# Side-chain replacements in a minibinder against RaiA

The target was the ribosome-associated translation inhibitor RaiA, or possibly one domain of it, from a candidate division TA06 bacterium. The site combined exposed hydrophobic side chains with several acidic ones, mainly along a helix and the loop before it.

Target sequence: MKNKLELTARHFDLTDNIRDFVEKKLTKFDKHNKYIINMRMVLEQENNRNHVELTIKTRDTIFSSKDEGYDLYISIDNVVDKMHSQLFKHRELFETRRKSS

The starting binder had three helices and 65 residues: SMRARLRAAFFEAVEVAKELGIDTPAFKQRLYDIFERHVQQPEPSEAAFRAELEEAVAEERRARQ

Structure prediction before any mutation:
Amino acid sequence: MKNKLELTARHFDLTDNIRDFVEKKLTKFDKHNKYIINMRMVLEQENNRNHVELTIKTRDTIFSSKDEGYDLYISIDNVVDKMHSQLFKHRELFETRRKSS
Amino acid sequence: SMRARLRAAFFEAVEVAKELGIDTPAFKQRLYDIFERHVQQPEPSEAAFRAELEEAVAEERRARQ
């Protein structure tokens, strides 16, 4: 999964700690590896505000999740959780439709 | 660092809330507000923070039963 991730930081330097945290959180998508084409996470820090956006391109469509907050790591976790919910729900719907046809 | 320790405790509390089925966006925001109050203190206490998180989880669980 790491080789499908593009991680970009705006207005600050990515640290190894941030990268390692992101990569650890994204491991929950490892079971969807063949379905996922690529992932892009954009981290933006401005004063005391952090903006995080995660985009996952899949064979079916493109999913996006965003979060804003005062702690970068918590915002990263939130976008990953939101994305996980989207992918899980979509995969269930996709699998149900395939079986019924 | 203390911020990292408080952050870890926050994530643990969120996982407990998920297991209990009380991890609504509103409740996660409440836990996050507690985190921000503690991290902004001159000398934050991990023990005091964990105690407050545990009470918040217990209180929310009771309110839903």

Its first two helices surrounded the target's Ile74, between the loop residues Tyr70 and Asp71 and the helical residues Asp77 and Asp81. All structures were computer models, and the effects on binding were predicted from them rather than measured. Each variant was made from the running best, initially the starting design, and compared with it.

## Variant 1: Lys28Gln

Glutamine was put in place of the binder's Lys28, which formed a salt bridge with target Asp81 and a hydrogen bond with Asn78. According to the prediction, this made the binder worse at holding the target. No reliable pose emerged, but losing a positive charge beside an acidic surface was a plausible cause.

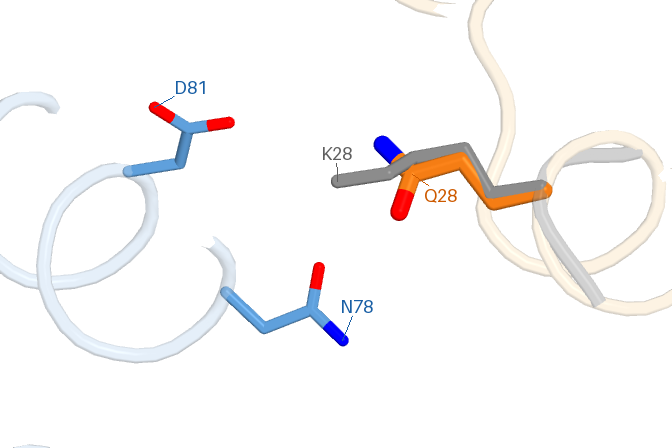
Gln28 in place of Lys28, overlaid on the earlier pose near target Asn78 and Asp81, with the old side chain gray, the new one orange and target residues blue. Each close-up shows one of several predicted models, with close polar atoms joined by dashes; the text goes by what most predictions agree on, which may be fewer bonds.

## Variant 2: Phe11Arg and Val39Leu

The binder received arginine in place of Phe11, which lay against target Phe21, Ile74 and Asp77, and leucine in place of Val39, which had no consistent contact. Owing to these replacements, the modelled interaction was undermined. The binder's placement was uncertain. Arginine may have suited the partly hydrophobic patch poorly, although neither change was tested alone.

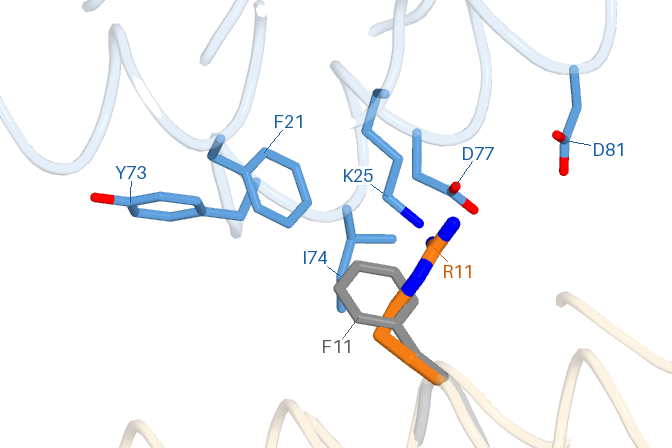
Arg11 in place of Phe11, overlaid on the earlier pose near target Phe21, Ile74 and Asp77.

## Variant 3: Arg3Gln

Glutamine went in place of the binder's Arg3, which formed a salt bridge with target Asp71 and a hydrogen bond with the backbone of Tyr70. The predicted effect on binding was strongly favorable, and this became the running best.

Gln3 kept the backbone bond and hydrogen-bonded to Asp71. In the second helix, Glu36 gained a bond to the backbone of target Tyr70, and Val39 settled against that residue. The shorter, neutral side chain perhaps let the binder sit more snugly around the loop.

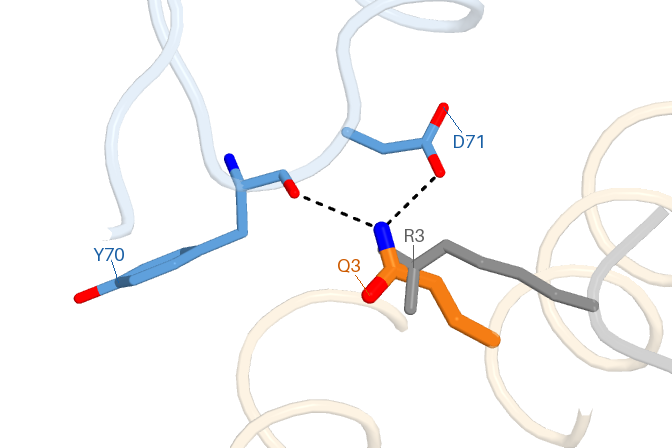
Gln3 in place of Arg3, beside target Tyr70 and Asp71.

## Variant 4: Phe10Met and Glu36Met

Methionine was introduced in place of both Phe10, which touched target Ile74, and Glu36, which paired with target Arg49 and contacted Tyr70. In the model, this variant seemed to bind far less strongly than the running best. It gave no dependable pose. Methionine could reproduce neither a flat ring nor a salt bridge, and either loss might have mattered.

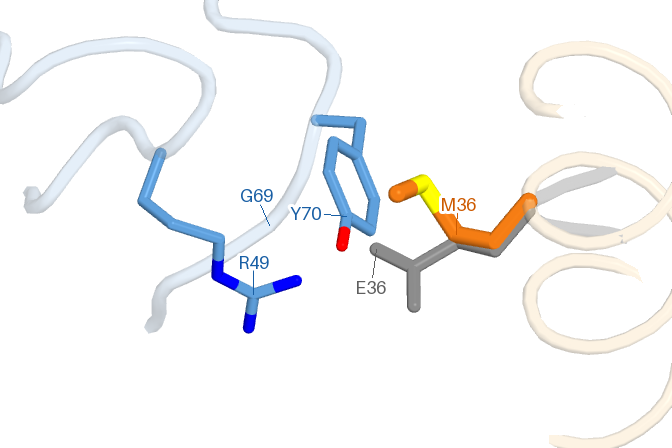
Met36 in place of Glu36, overlaid on the earlier pose near target Arg49, Gly69 and Tyr70.

## Variant 5: Phe10Leu

This variant had leucine in place of Phe10, a packing partner of target Ile74. Its affinity was estimated to be lower than that of the running best. Leu10 still reached Ile74, and binder Tyr32 gained a hydrogen bond to target Asp77. However, Gln3 lost its bonds to the target loop and Arg7 lost its packing against Asp71, suggesting that the larger ring helped position the binder.

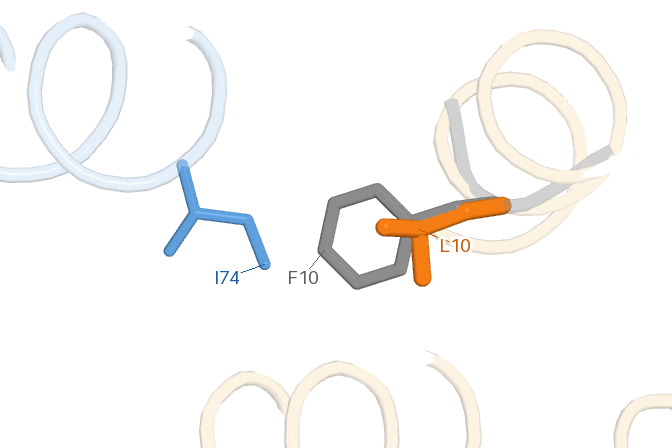
Leu10 in place of Phe10 beside target Ile74, with the old binder overlaid on the new pose.

## Variant 6: Arg7Leu and Tyr32Arg

Leucine went in place of Arg7, which paired with target Asp71 and lay against Tyr73, and arginine in place of Tyr32, which touched target Ile74. The prediction was that the pair made the binder worse at holding the target.

Arg32 added polar contacts with target Asp67, Glu68 and Ser75. Leu7 packed against the target but could form no salt bridge, and the recently gained contacts of binder Glu36 and Val39 disappeared. The missing charge at position 7 was a likely, though unisolated, cause.

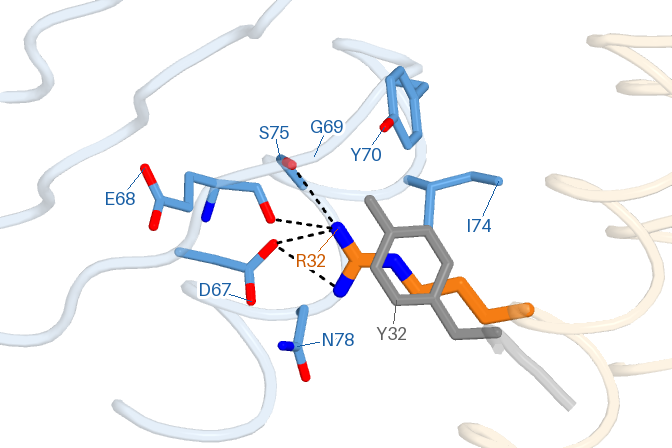
Arg32 in place of Tyr32, near target Asp67, Glu68, Ile74 and Ser75.

## Variant 7: Gln3Asp, Phe10Tyr, Phe11Arg and Lys28Trp

This variant combined aspartate in place of Gln3, tyrosine in place of Phe10, arginine in place of Phe11 and tryptophan in place of Lys28. On the target, the glutamine had bonded to the loop, both rings had touched Ile74, and the lysine had paired with Asp77 and Asp81. With these changes, the computed interaction was severely undermined. No trustworthy pose was found, probably because packing and charge matching were disturbed together.

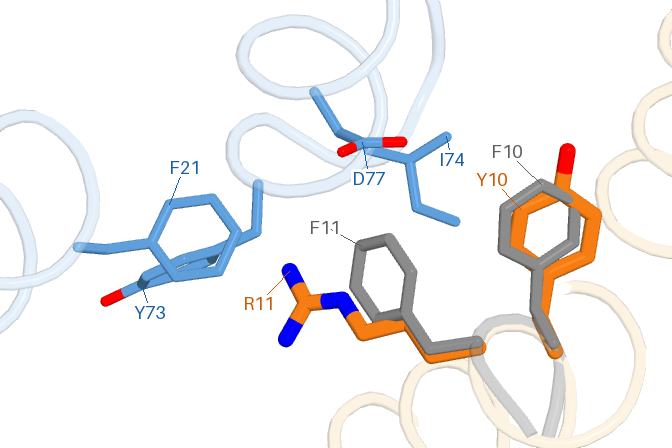
Arg11 and Tyr10 in place of phenylalanines, overlaid on the earlier pose near target Phe21, Tyr73, Ile74 and Asp77.

## Variant 8: Tyr32Lys and Gln41Leu

The binder received lysine in place of Tyr32, which rested on target Ile74, and leucine in place of Gln41, a loop residue without lasting target contact. The predicted effect on binding was highly favorable, and both replacements were carried forward.

Lys32 kept the Ile74 contact while adding a salt bridge to target Asp67 and a hydrogen bond to the backbone of Glu68. Binder Glu36 also gained packing against target Gly69. Lysine's hydrocarbon stem and charged tip appeared to suit this mixed surface, although a contribution from Leu41 could not be excluded.

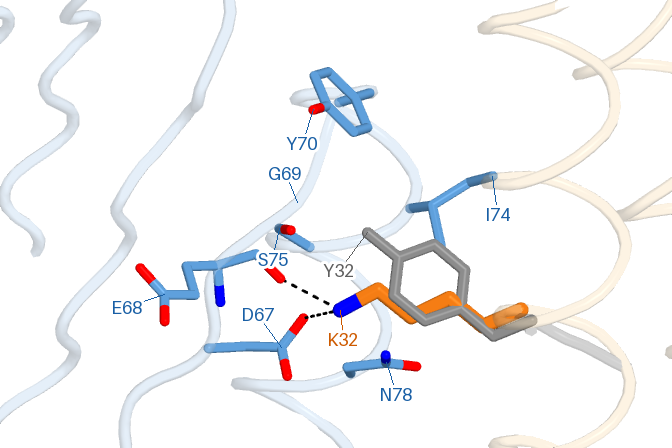
Lys32 in place of Tyr32, near target Asp67, Glu68, Gly69 and Ile74.

## Variant 9: Ala51Arg

Arginine was put in place of Ala51, in the binder's third helix and outside the interface. The variant seemed, by prediction, to bind about as strongly as the running best, and was not kept. Arg51 likewise found no stable partner on the target, which probably explained the indifference.

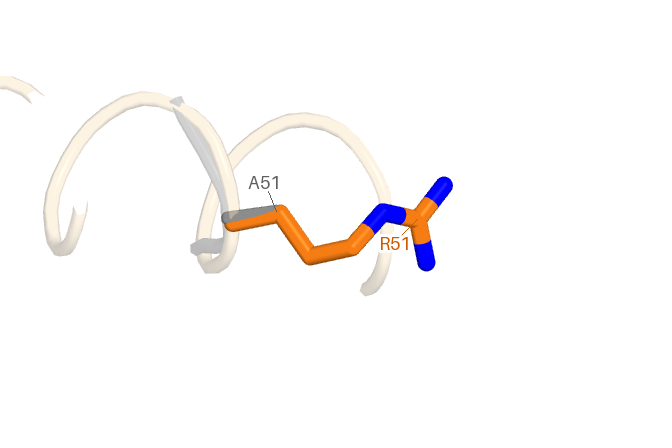
Arg51 in place of Ala51, with no target residue near enough to draw.

## Variant 10: Arg7Met, Phe11Trp, Lys28Glu and Lys32Arg

The binder took methionine in place of Arg7, tryptophan in place of Phe11, glutamate in place of Lys28 and arginine in place of Lys32. The original basic residues had all paired with target aspartates, while Phe11 had covered target Phe21, Tyr73, Ile74 and Asp77. Affinity was estimated to be far lower than that of the running best. The pose was unresolved, but removing one positive charge and reversing another plausibly worked against this acidic site.

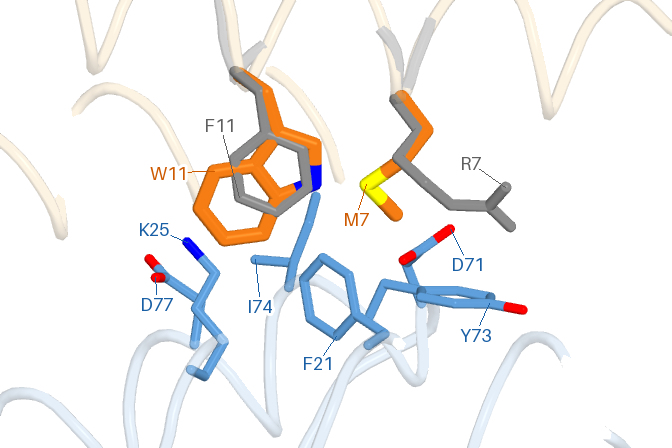
Trp11 and Met7 in place of Phe11 and Arg7, overlaid on the earlier pose near target Phe21, Asp71, Tyr73 and Ile74.

## Variant 11: Arg7Lys and Gln40Tyr

Lysine went in place of Arg7, the partner of target Asp71 and Tyr73, and tyrosine in place of Gln40, which touched and hydrogen-bonded to target Tyr70. According to the prediction, the binder became much worse at holding the target.

Lys7 preserved the salt bridge but missed Tyr73, and binder Gln3 lost its hydrogen bonds. Tyr40 still touched Tyr70 and bonded to target Arg49. Charge alone may have been insufficient at position 7, though Tyr40 could have shared the blame.

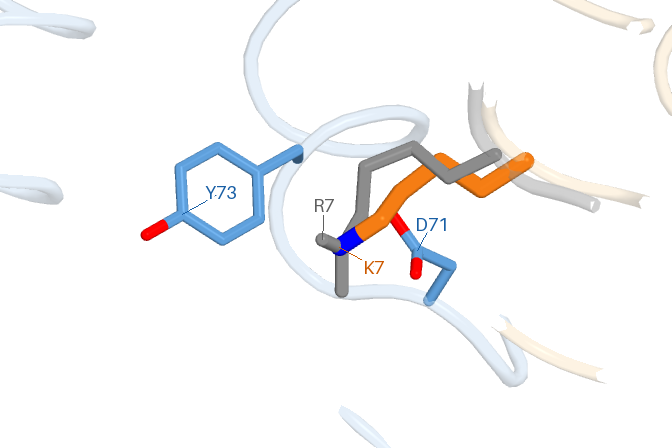
Lys7 in place of Arg7, beside target Asp71 and Tyr73.

## Variant 12: Phe11Gln, Lys28Arg, Phe35Asp and Gln40Arg

This variant carried glutamine in place of Phe11, arginine in place of both Lys28 and Gln40, and aspartate in place of Phe35. The rings had flanked target Ile74, the lysine had paired with Asp77 and Asp81, and Gln40 had contacted Tyr70. As a result of the replacements, the predicted interaction was greatly weakened. The binder could not be placed reliably. Lost hydrophobic cover and a new negative charge near target Asp71 were possible reasons.

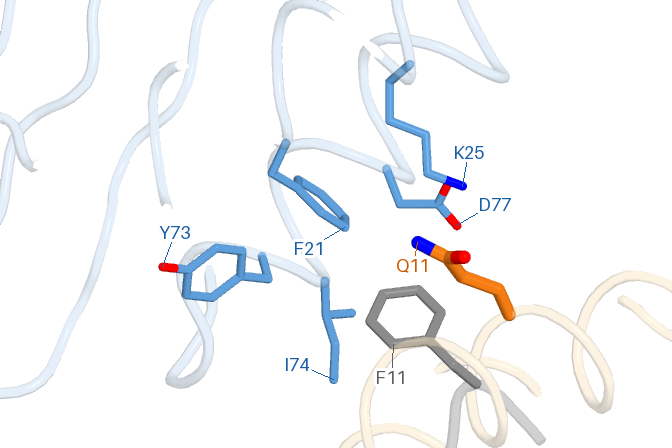
Gln11 in place of Phe11, near target Phe21, Tyr73, Ile74 and Asp77.

## Variant 13: Phe10Leu

Leucine was again put in place of Phe10, against target Ile74, now in a binder carrying Lys32 and Leu41. The computed effect on binding was strongly detrimental. Leu10 retained its contact, but Lys32 switched from target Asp67 and Glu68 to Asp77 and Asn78, and Lys28 lost its bridge to Asp77. As before, the smaller side chain seemed to unsettle polar contacts elsewhere.

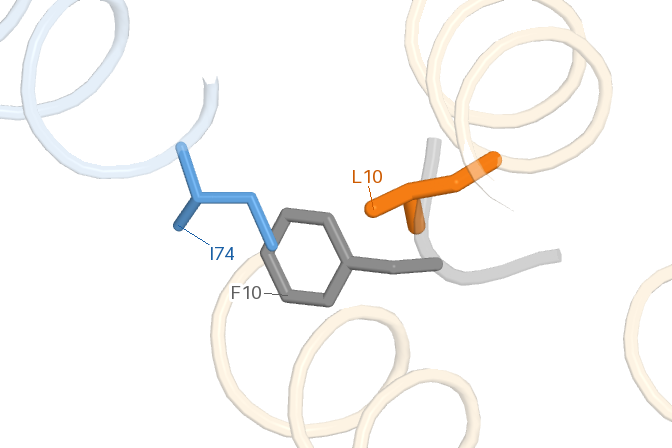
Leu10 in place of Phe10, beside target Ile74.

## Variant 14: Asp23Leu, Phe49His, Val57Ile and Arg61Tyr

A binder loop received leucine in place of Asp23, and the third helix took histidine in place of Phe49, isoleucine in place of Val57 and tyrosine in place of Arg61. None of the originals consistently touched the target. In the model, this variant seemed to bind more strongly than the running best, and it took over that role.

The new residues also stayed outside the interface, while Lys28 gained a hydrogen bond to target Asn78. The contacts did not explain how the replacements helped, or which mattered.

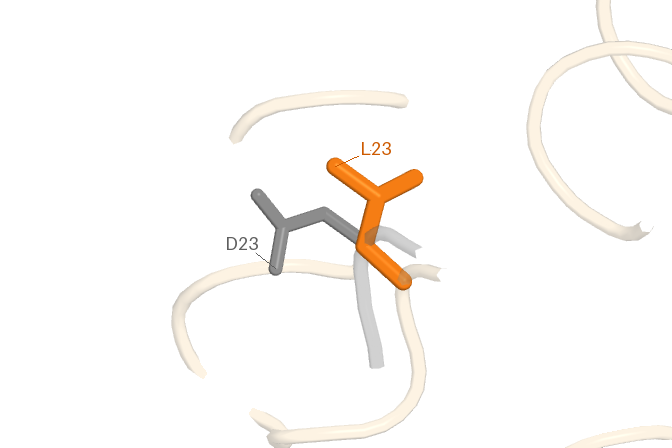
Leu23 in place of Asp23, with no target residue near enough to draw.

## Variant 15: Arg7Phe

Phenylalanine went in place of Arg7, which engaged target Asp71 and Tyr73. The variant's affinity was estimated to be much lower than that of the running best. The binder adopted a different pose, with Phe7 against target His84 and Ser85, suggesting that arginine had helped anchor the original orientation.

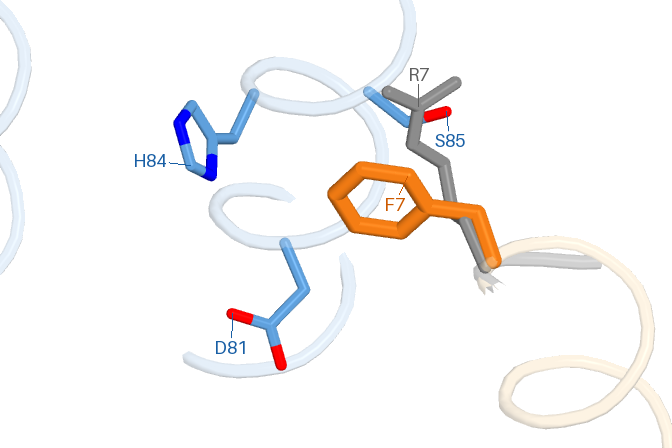
Phe7 in place of Arg7 near target Asp81, His84 and Ser85, with the old binder overlaid on the new pose.

## Variant 16: Lys32Arg

Arginine was introduced in place of Lys32, which contacted target Asp67, Glu68 and Ile74. The prediction left the binder about as good at holding the target, and lysine stayed. Arg32 reproduced those contacts and bonded to target Ser75, but binder Lys28 and Glu36 lost some of theirs. Gains and losses may have cancelled.

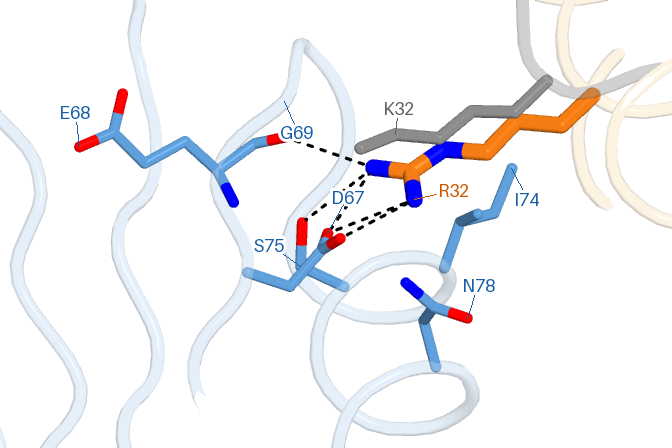
Arg32 in place of Lys32, near target Asp67, Glu68, Ile74 and Ser75.

## Variant 17: Phe11Trp

Tryptophan was put in place of Phe11, which lay against target Phe21, Tyr73, Ile74 and Asp77. Because of this replacement, the modelled interaction was undermined. Trp11 touched only Tyr73, although binder Arg7 gained contact with Ile74. The bulkier ring probably fitted the patch less well.

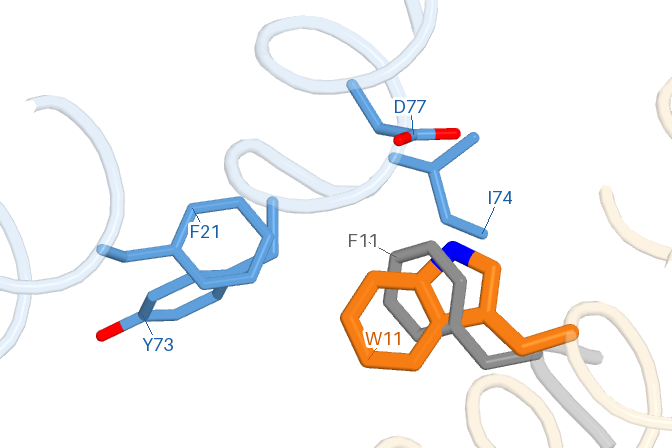
Trp11 in place of Phe11, near target Phe21, Tyr73, Ile74 and Asp77.

## The final design and the target's preferences

Variant 14 was the overall best, with a confidently modelled interface and far better predicted binding than the start. It carried the replacements Gln3, Leu23, Lys32, Leu41, His49, Ile57 and Tyr61.

Final sequence: SMQARLRAAFFEAVEVAKELGILTPAFKQRLKDIFERHVQLPEPSEAAHRAELEEAIAEEYRARQ

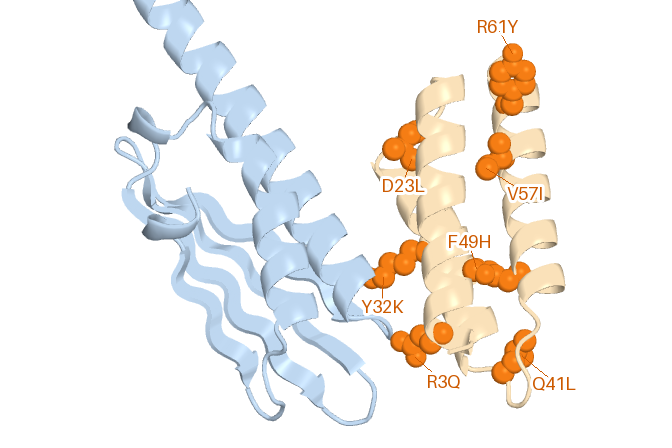
The final complex, with the target pale blue, the binder pale orange and side chains that differ from the start as orange spheres.

The predictions favored a hydrophobic center of binder Phe10, Phe11 and Phe35 around target Ile74, bordered by positive charges: Arg7 for target Asp71, Lys28 for Asp77 and Asp81, and lysine or arginine at position 32 for Asp67. At the target loop, they preferred glutamine to arginine at binder position 3. Binder Glu36, Val39 and Gln40 gathered around target Tyr70, with Glu36 also pairing with Arg49, although these residues, like Phe35, were never replaced alone.

The same predictions argued against shrinking Phe10 to leucine, enlarging Phe11 to tryptophan, replacing Arg7 or neutralizing Lys28. Combinations that put polar residues in the center, or new acidic ones beside the target's aspartates, also fared poorly. The favored binder offered closely fitted rings in the middle and long polar side chains matched to the rim.